Researcher: The target is a DUF4258 domain-containing protein from Acidiferrobacter sp. SPIII_3: MDCSEVKFSGHAVQRMFERDIPKAAIMAIINNGEIIQHYPSGVSVLILGFAGNRPLHVVVARLPEGGTCLVVTTYVPDPQIWSDDYRSRRTP

The starting design is a 90-residue minibinder: NEKEKRRLYRRGLRRMFRLIRKLYRWKKKQDPNGKARLSRKGDTYYFSFGNWRFEFEVMLVPLDGDYPDDEFTEEDWEPFQVVKSFERVQ

In silico complex, binder last:
């Protein structure tokens, strides 16, 4: 995903500190990760990447001002919700 | 509408200060002798602790409603900006 500037929501920052996720890991995932979902508004995407062996989902929104992206949230995909490759939700 | 924007902005400020207090507590545990400073210029809030520098701003942004994060609650729908990054300075 091509962002000239990256900002973070307070929620995302709190999750990063709670989960010991470095900012550099999030930045790498934005640049090199796989977009696995486009949300209906067309503004935000779900990106899959890894910090070491740890899978991470990163939700990124494009702000109206060009080139700026907002990290909305990040989390470790729950294996009970997500497939073994972390790309799809399991059907109950 | 302007009344609703002010209400959302004030809620965003409350959440921002809650985050700043949490950051203070976390950093204070790591560096008990660290010095904290909080200041404001315009809409930007500057928080520092020891070598760490943070910039915050409250923004009202249009977001989608159905993110797949079970820890992302209805109270998190009012996004506020943590400006860029924090940096350790020497």
């Amino acid at each position: 995903m091509d962002c000239s500037e990256v900002k973070f929501s307070g929620h995302a920052v709190q999750r990063m500190f709670e989960r010991d996720i470095p900012k550099a890991a999030i930045m790498a995932i934005i640049n090199n990760g796989e977009i696995i979902q486009h949300y209906p508004s067309g503004v935000s995407v779900l990106i899959l990447g890894f910090a070491g062996n740890r899978p991470l989902h990163v939700v990124v929104a494009r702000l109206p001002e060009g080139g700026t992206c907002l990290v909305v949230t990040t989390y470790v995909p729950d294996p009970q919700i997500w497939s073994d490759d972390y790309r799809s939700r399991r059907t109950p | 509408n302007e009344k609703e924007k002010r209400r959302l902005y004030r809620r965003g400020l409350r959440r921002m200060f809650r985050l700043i207090r949490k950051l203070y507590r976390w950093k204070k545990k790591q560096d008990p002798n660290g010095k904290a400073r909080l200041s404001r210029k315009g809409d930007t809030y500057y928080f520092s602790f020891g070598n760490w520098r943070f910039e915050f701003e409250v923004m009202l942004v249009p977001l989608d409603g159905d993110y797949p994060d079970d820890e992302f609650t209805e109270e998190d729908w009012e996004p506020f900006q943590v400006v860029k990054s924090f940096e350790r300075v020497q």

Where do they meet?

Modeller: The binder's first helix lies against target G10, Q14, F17 and E18, and binder strand residues F54 and F86 also touch target F17. A long binder loop reaches target H11, R15, R19, Y39, S44 and V72. All structures and outcomes here are computed, not measured.

Researcher: The first round mutates the binder to F72Y/F80Y. Loop residue F72 touches target H11, V72 and T73; F80, in strand 4, grazes target S9. Is binding preserved?

Modeller: Essentially preserved, the predictions say. Y72 keeps target H11 and T73 but loses V72, and Y80 has no lasting contact. The added hydroxyls seem to offer little, and the start remains the running best.

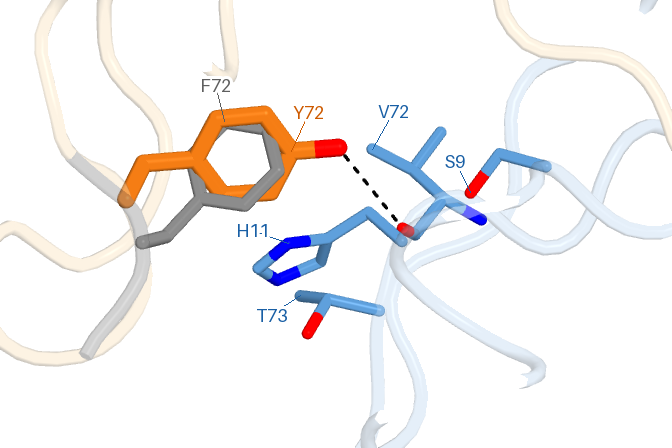
F72Y with target S9, H11, V72 and T73; close-ups show the old side chain gray, the new orange and target residues blue. Dashes in these pictures mark polar contacts in a single prediction; the discussion ignores those that don't recur across predictions.

Researcher: Loop residue D64 touches target Y39 and hydrogen-bonds to target S41 and S44; F86, in strand 4, meets target F17. Does D64L/F86S improve on the running best?

Modeller: No, predicted binding declines. L64 touches target V43 but cannot make those hydrogen bonds, and the small S86 loses contact. Either loss could be responsible.

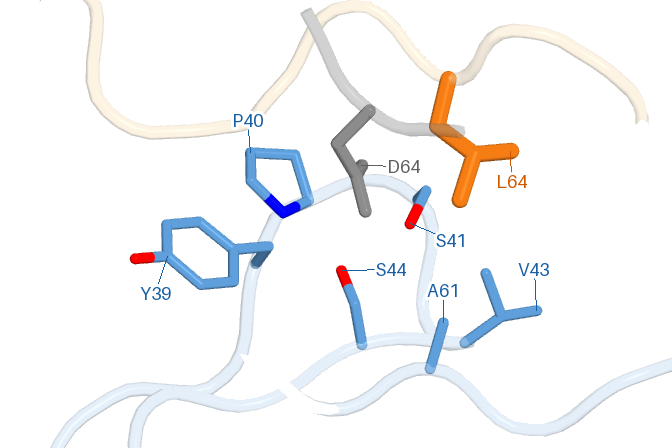
D64L with target Y39, S41, V43 and S44.

Researcher: In the loop, P68 contacts target Y39, Y75 and W82, and E71 forms salt bridges with target R15 and R19. How does P68Q/E71A rank?

Modeller: Level with the running best in predicted binding. Q68 hydrogen-bonds to target R89, and A71's backbone to target R15. The salt bridges appear dispensable, or the new bonds compensate.

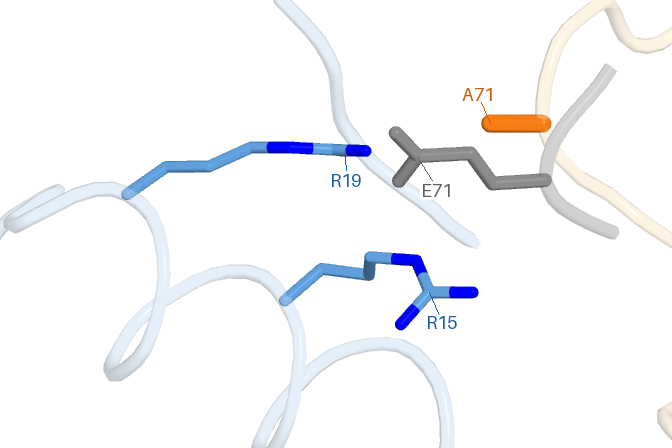
E71A with target R15 and R19.

Researcher: Y67L/E71Q changes that same glutamate and loop residue Y67, which lies against target Y39, S44, V59 and V72. Does it strengthen or weaken the complex?

Modeller: Neither, as modelled. The binder shifts, leaving L67 just brushing target Y39, while Q71 reaches target Y75 to D78, I81 and W82. Its new hydrogen bonds may offset the lost tyrosine packing.

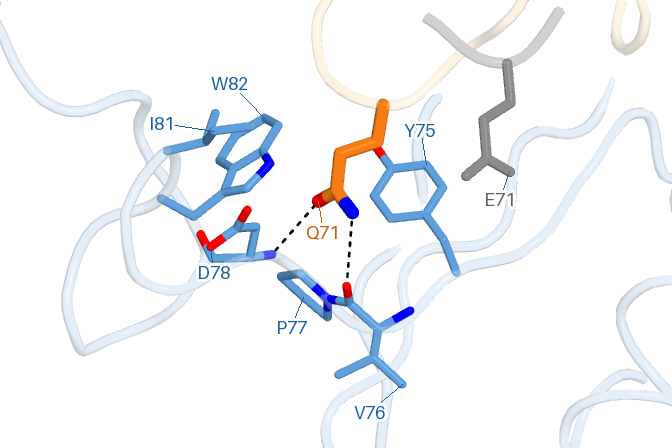
E71Q, with the old binder overlaid on the new pose, beside target Y75 to D78, I81 and W82.

Researcher: L19, in helix 1, touches target G10, and F86 touches target F17. Does L19A/F86M preserve binding?

Modeller: Yes, predicted binding is about the same. A19 loses contact, but M86 spreads across target V13, M16 and F17. Flexible methionine seems to suit this hydrophobic patch.

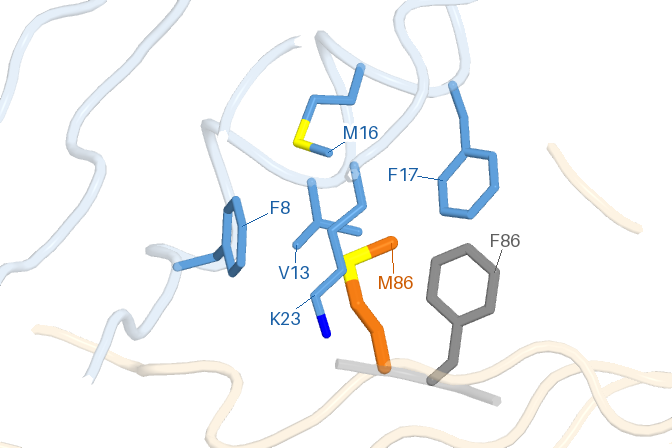
F86M with target V13, M16 and F17.

Researcher: Helix residue K22 rests on target Q14; M59, in strand 3, skims target K7 and L63. Is K22R/M59Q an improvement?

Modeller: No, computed binding is on a par. R22 adds a hydrogen bond to target Q14, and Q59 only skims target K7. The new bond may merely replace one to water.

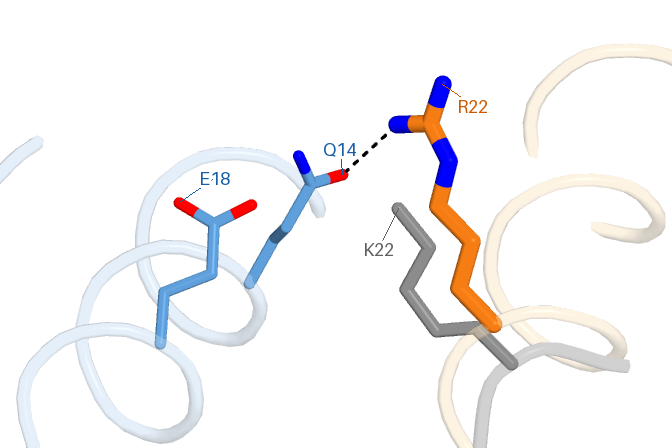
K22R with target Q14 and E18.

Researcher: Where does E71I alone rank, removing the charge that pairs with target R15 and R19?

Modeller: Level with the running best, by prediction. I71 still leans on target R15, although some neighbouring loop contacts go. This suggests that E71's salt bridges contribute little overall.

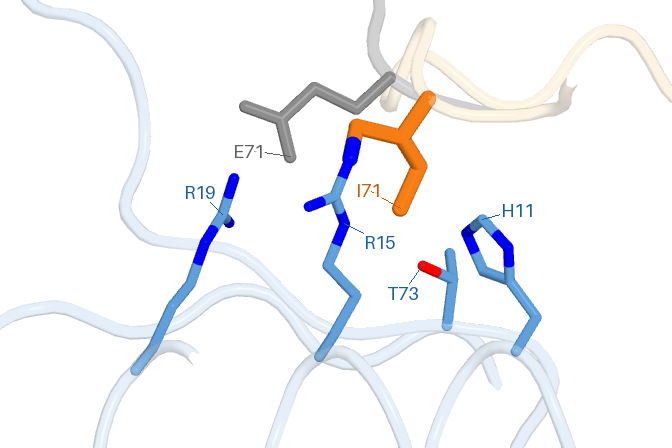
E71I with target H11, R15, R19 and T73.

Researcher: Loop residue D69 pairs with target R15, hydrogen-bonds to target T73 and touches target Y75. K84, in strand 4, grazes target V6 and K7. Does D69F/K84E strengthen or weaken the complex?

Modeller: It is predicted to weaken it. F69 has no stable contact. E84 forms a salt bridge with target K7 but sits near the like-charged target E5. The lost aspartate bonds, that repulsion or both could be the cause.

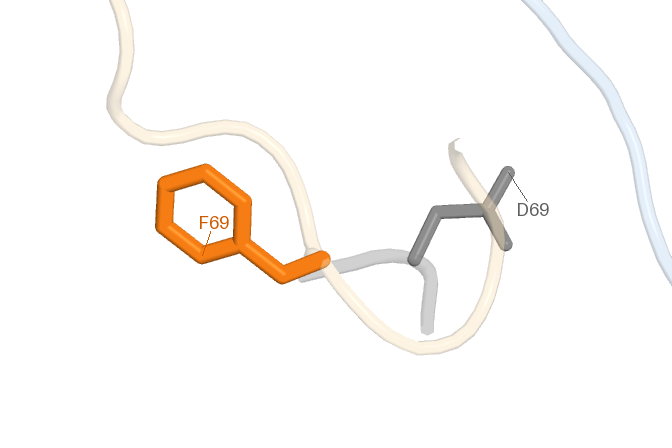
D69F, with the old binder overlaid on the new pose and no target residue close enough to draw.

Researcher: K22 lies on target Q14, and F54, in strand 3, on target F17. Does binding hold up with K22A/F54N?

Modeller: No, predicted binding is reduced. Neither new residue keeps contact, and W26 loses target E18. Smaller side chains probably leave this target helix less well covered, though the two mutations cannot be separated here.

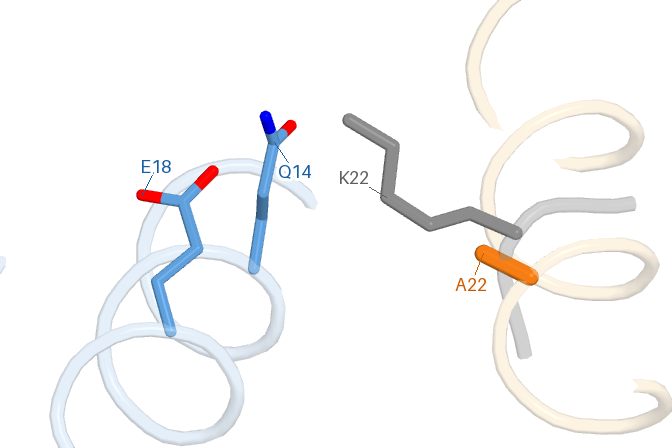
K22A with target Q14 and E18.

Researcher: K22P/F86L also changes residues touching target Q14 and F17. Does it beat the running best?

Modeller: No, predicted binding declines sharply. No reliable bound arrangement emerges, so contacts cannot explain it. Proline may disrupt helix 1, since it lacks the backbone hydrogen that helices bond through, but leucine could contribute too.

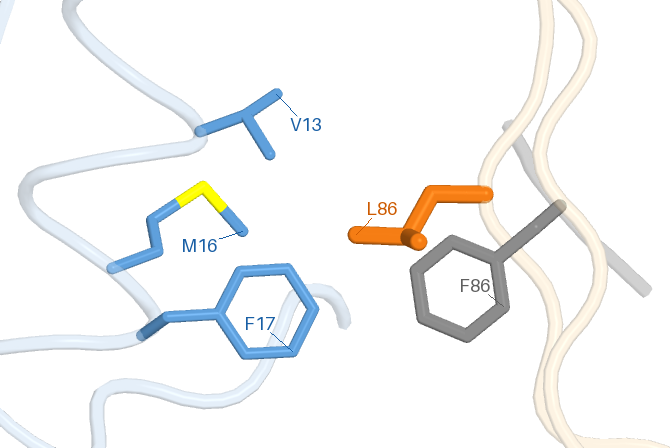
F86L with target V13, M16 and F17.

Researcher: Helix residue K27 touches target F17, while K84 hardly reaches target V6 and K7. How does K27H/K84D rank?

Modeller: Level in the predictions, so the start is still the running best. H27 keeps target F17, and D84 pairs with target K7, while W26 loses target E18. The salt bridge brings no evident net gain.

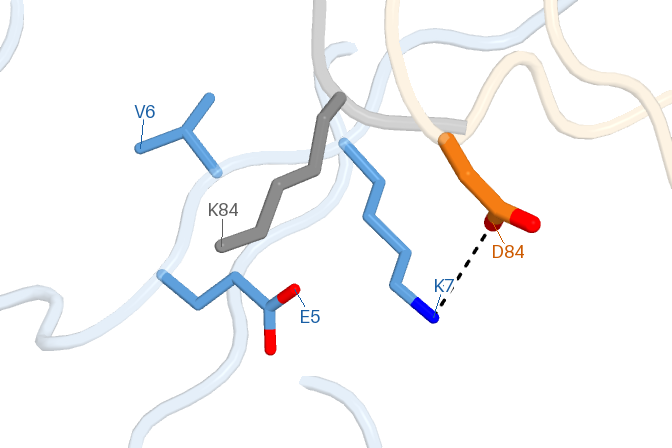
K84D with target E5, V6 and K7.

Researcher: W26, in helix 1, covers target Q14, F17 and E18, and loop residue D76 touches target H11. Does W26Y/D76F strengthen or weaken the complex?

Modeller: It weakens the predicted complex. Y26 keeps target F17 and hydrogen-bonds to its backbone but loses Q14 and E18, while F76 has no lasting contact. The smaller ring at 26 or the lost contact with target H11 could account for the decline.

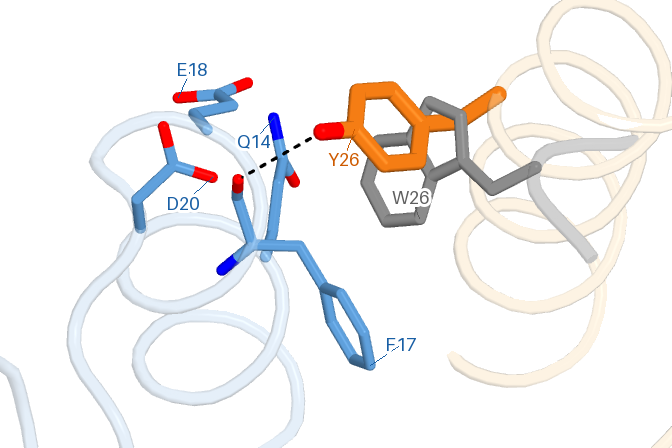
W26Y with target Q14, F17, E18 and D20.

Researcher: K84 makes only glancing contact with target V6 and K7. Is binding preserved with K84H alone?

Modeller: Predicted binding is preserved and improved, and this becomes the running best. H84 settles against target K7; D66 gains target Y39, and F72 loses target T73. Packing beside that lysine without a full charge may help, since target E5 and K7 offer nearby charges of both signs.

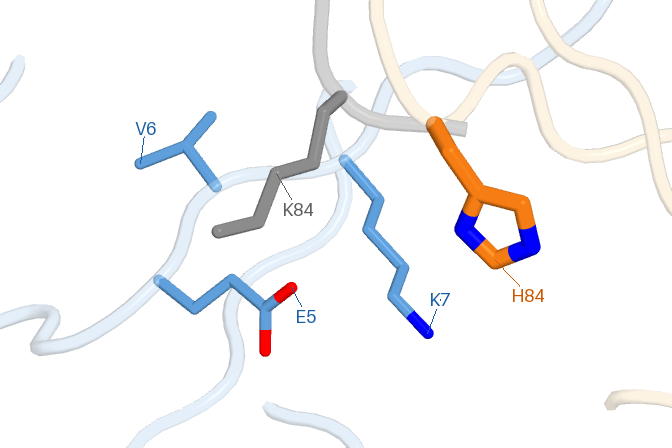
K84H with target E5, V6 and K7.

Researcher: Now F72 touches target H11 and V72, and H84 touches target K7. Does F72W/H84V improve on the running best?

Modeller: Yes, predicted binding improves greatly, so both mutations carry forward. W72 lies on target H11 and T73. V84 touches target V13 and makes a backbone-to-backbone hydrogen bond with target F8, while V82 gains target G10. Valine favors strands and may help strand 4 pair with the target's strand, but neither mutation is isolated here.

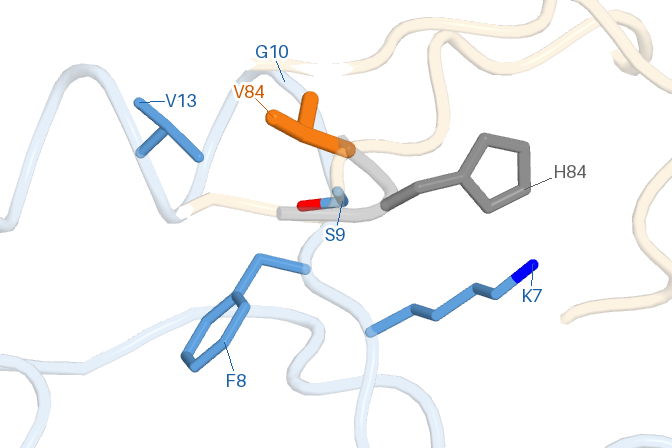
H84V with target K7, F8, S9, G10 and V13.

Researcher: Q30, in helix 1, has no persistent contact with the target. How does Q30E rank?

Modeller: Level with the running best in computed binding, and it is not kept. E30 makes no lasting contact either, so the added charge probably has nothing on the target to act on.

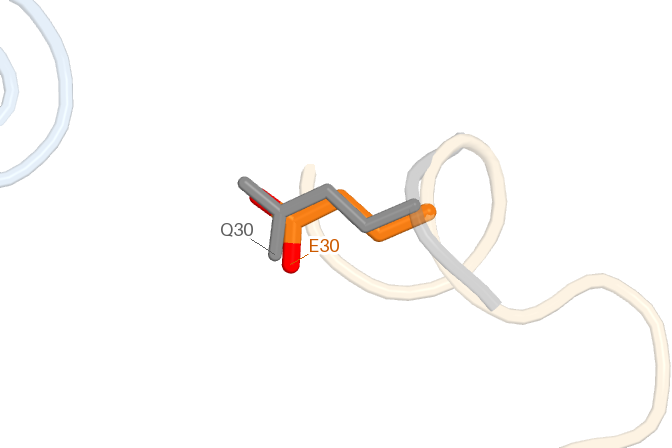
Q30E, with no target residue close enough to draw.

Researcher: F54, in strand 3, rests against target F17. Does F54L strengthen or weaken the complex?

Modeller: It weakens the modelled complex, so phenylalanine stays. L54 loses contact, and the binder's helix loses packing too: L19 and K22 on target Q14, and K27 on target F17. Both leucine and asparagine lose contact at this position, which suggests that the ring's size and shape matter, beyond being hydrophobic.

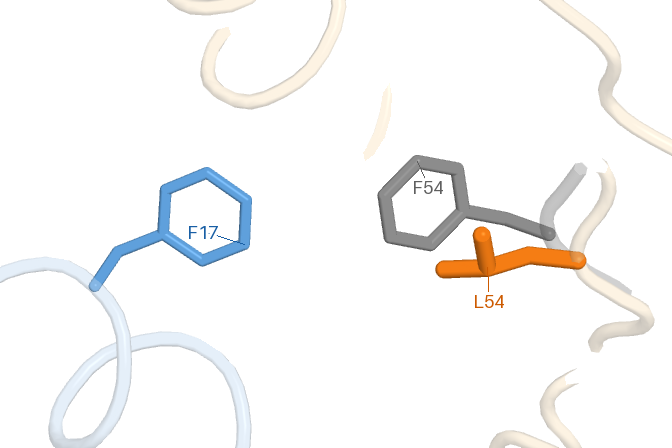
F54L with target F17.

Researcher: Which design is best overall?

Modeller: The one carrying F72W/K84V relative to the start, which is predicted to bind far better than the starting design: NEKEKRRLYRRGLRRMFRLIRKLYRWKKKQDPNGKARLSRKGDTYYFSFGNWRFEFEVMLVPLDGDYPDDEWTEEDWEPFQVVVSFERVQ

Its interface is confidently modelled. Binder V82 and V84 make backbone hydrogen bonds to target G10 and F8. In the binder's loop, D69 now pairs with target R89, and D70 with target R15 and R19.

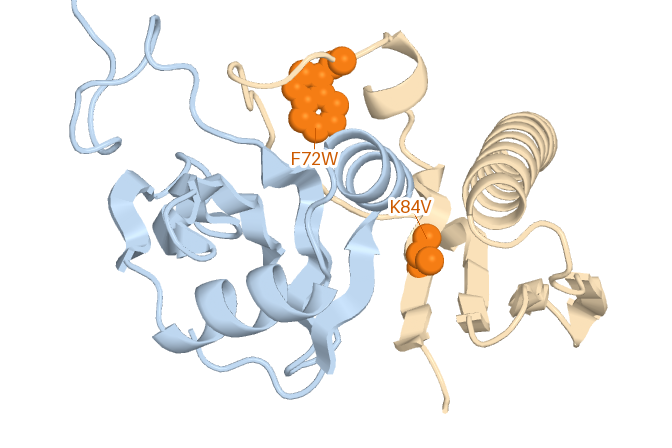
The whole final complex, with the target pale blue, the binder pale orange and the side chains that differ from the start as orange spheres.

Researcher: What does this target want from a binder?

Modeller: The predictions favor large hydrophobic side chains around target F17: binder L23, W26, F54 and F86. The evidence is clearest for phenylalanine at 54, while methionine appears tolerated at 86. Lysine or arginine at 22 suits target Q14. They also favor valine at 84, beside the target's strand, together with tryptophan at 72 against target H11. In the loop, they support keeping aspartates at 64, 69 and 76, though each is changed only alongside another mutation. Position 71 accepts varied side chains, and an acid at 84 shows no benefit.

Avoid shrinking F54. The paired mutations also argue, less directly, against proline or alanine at 22, a smaller ring at 26, serine or leucine at 86, and hydrophobic replacements for those loop aspartates.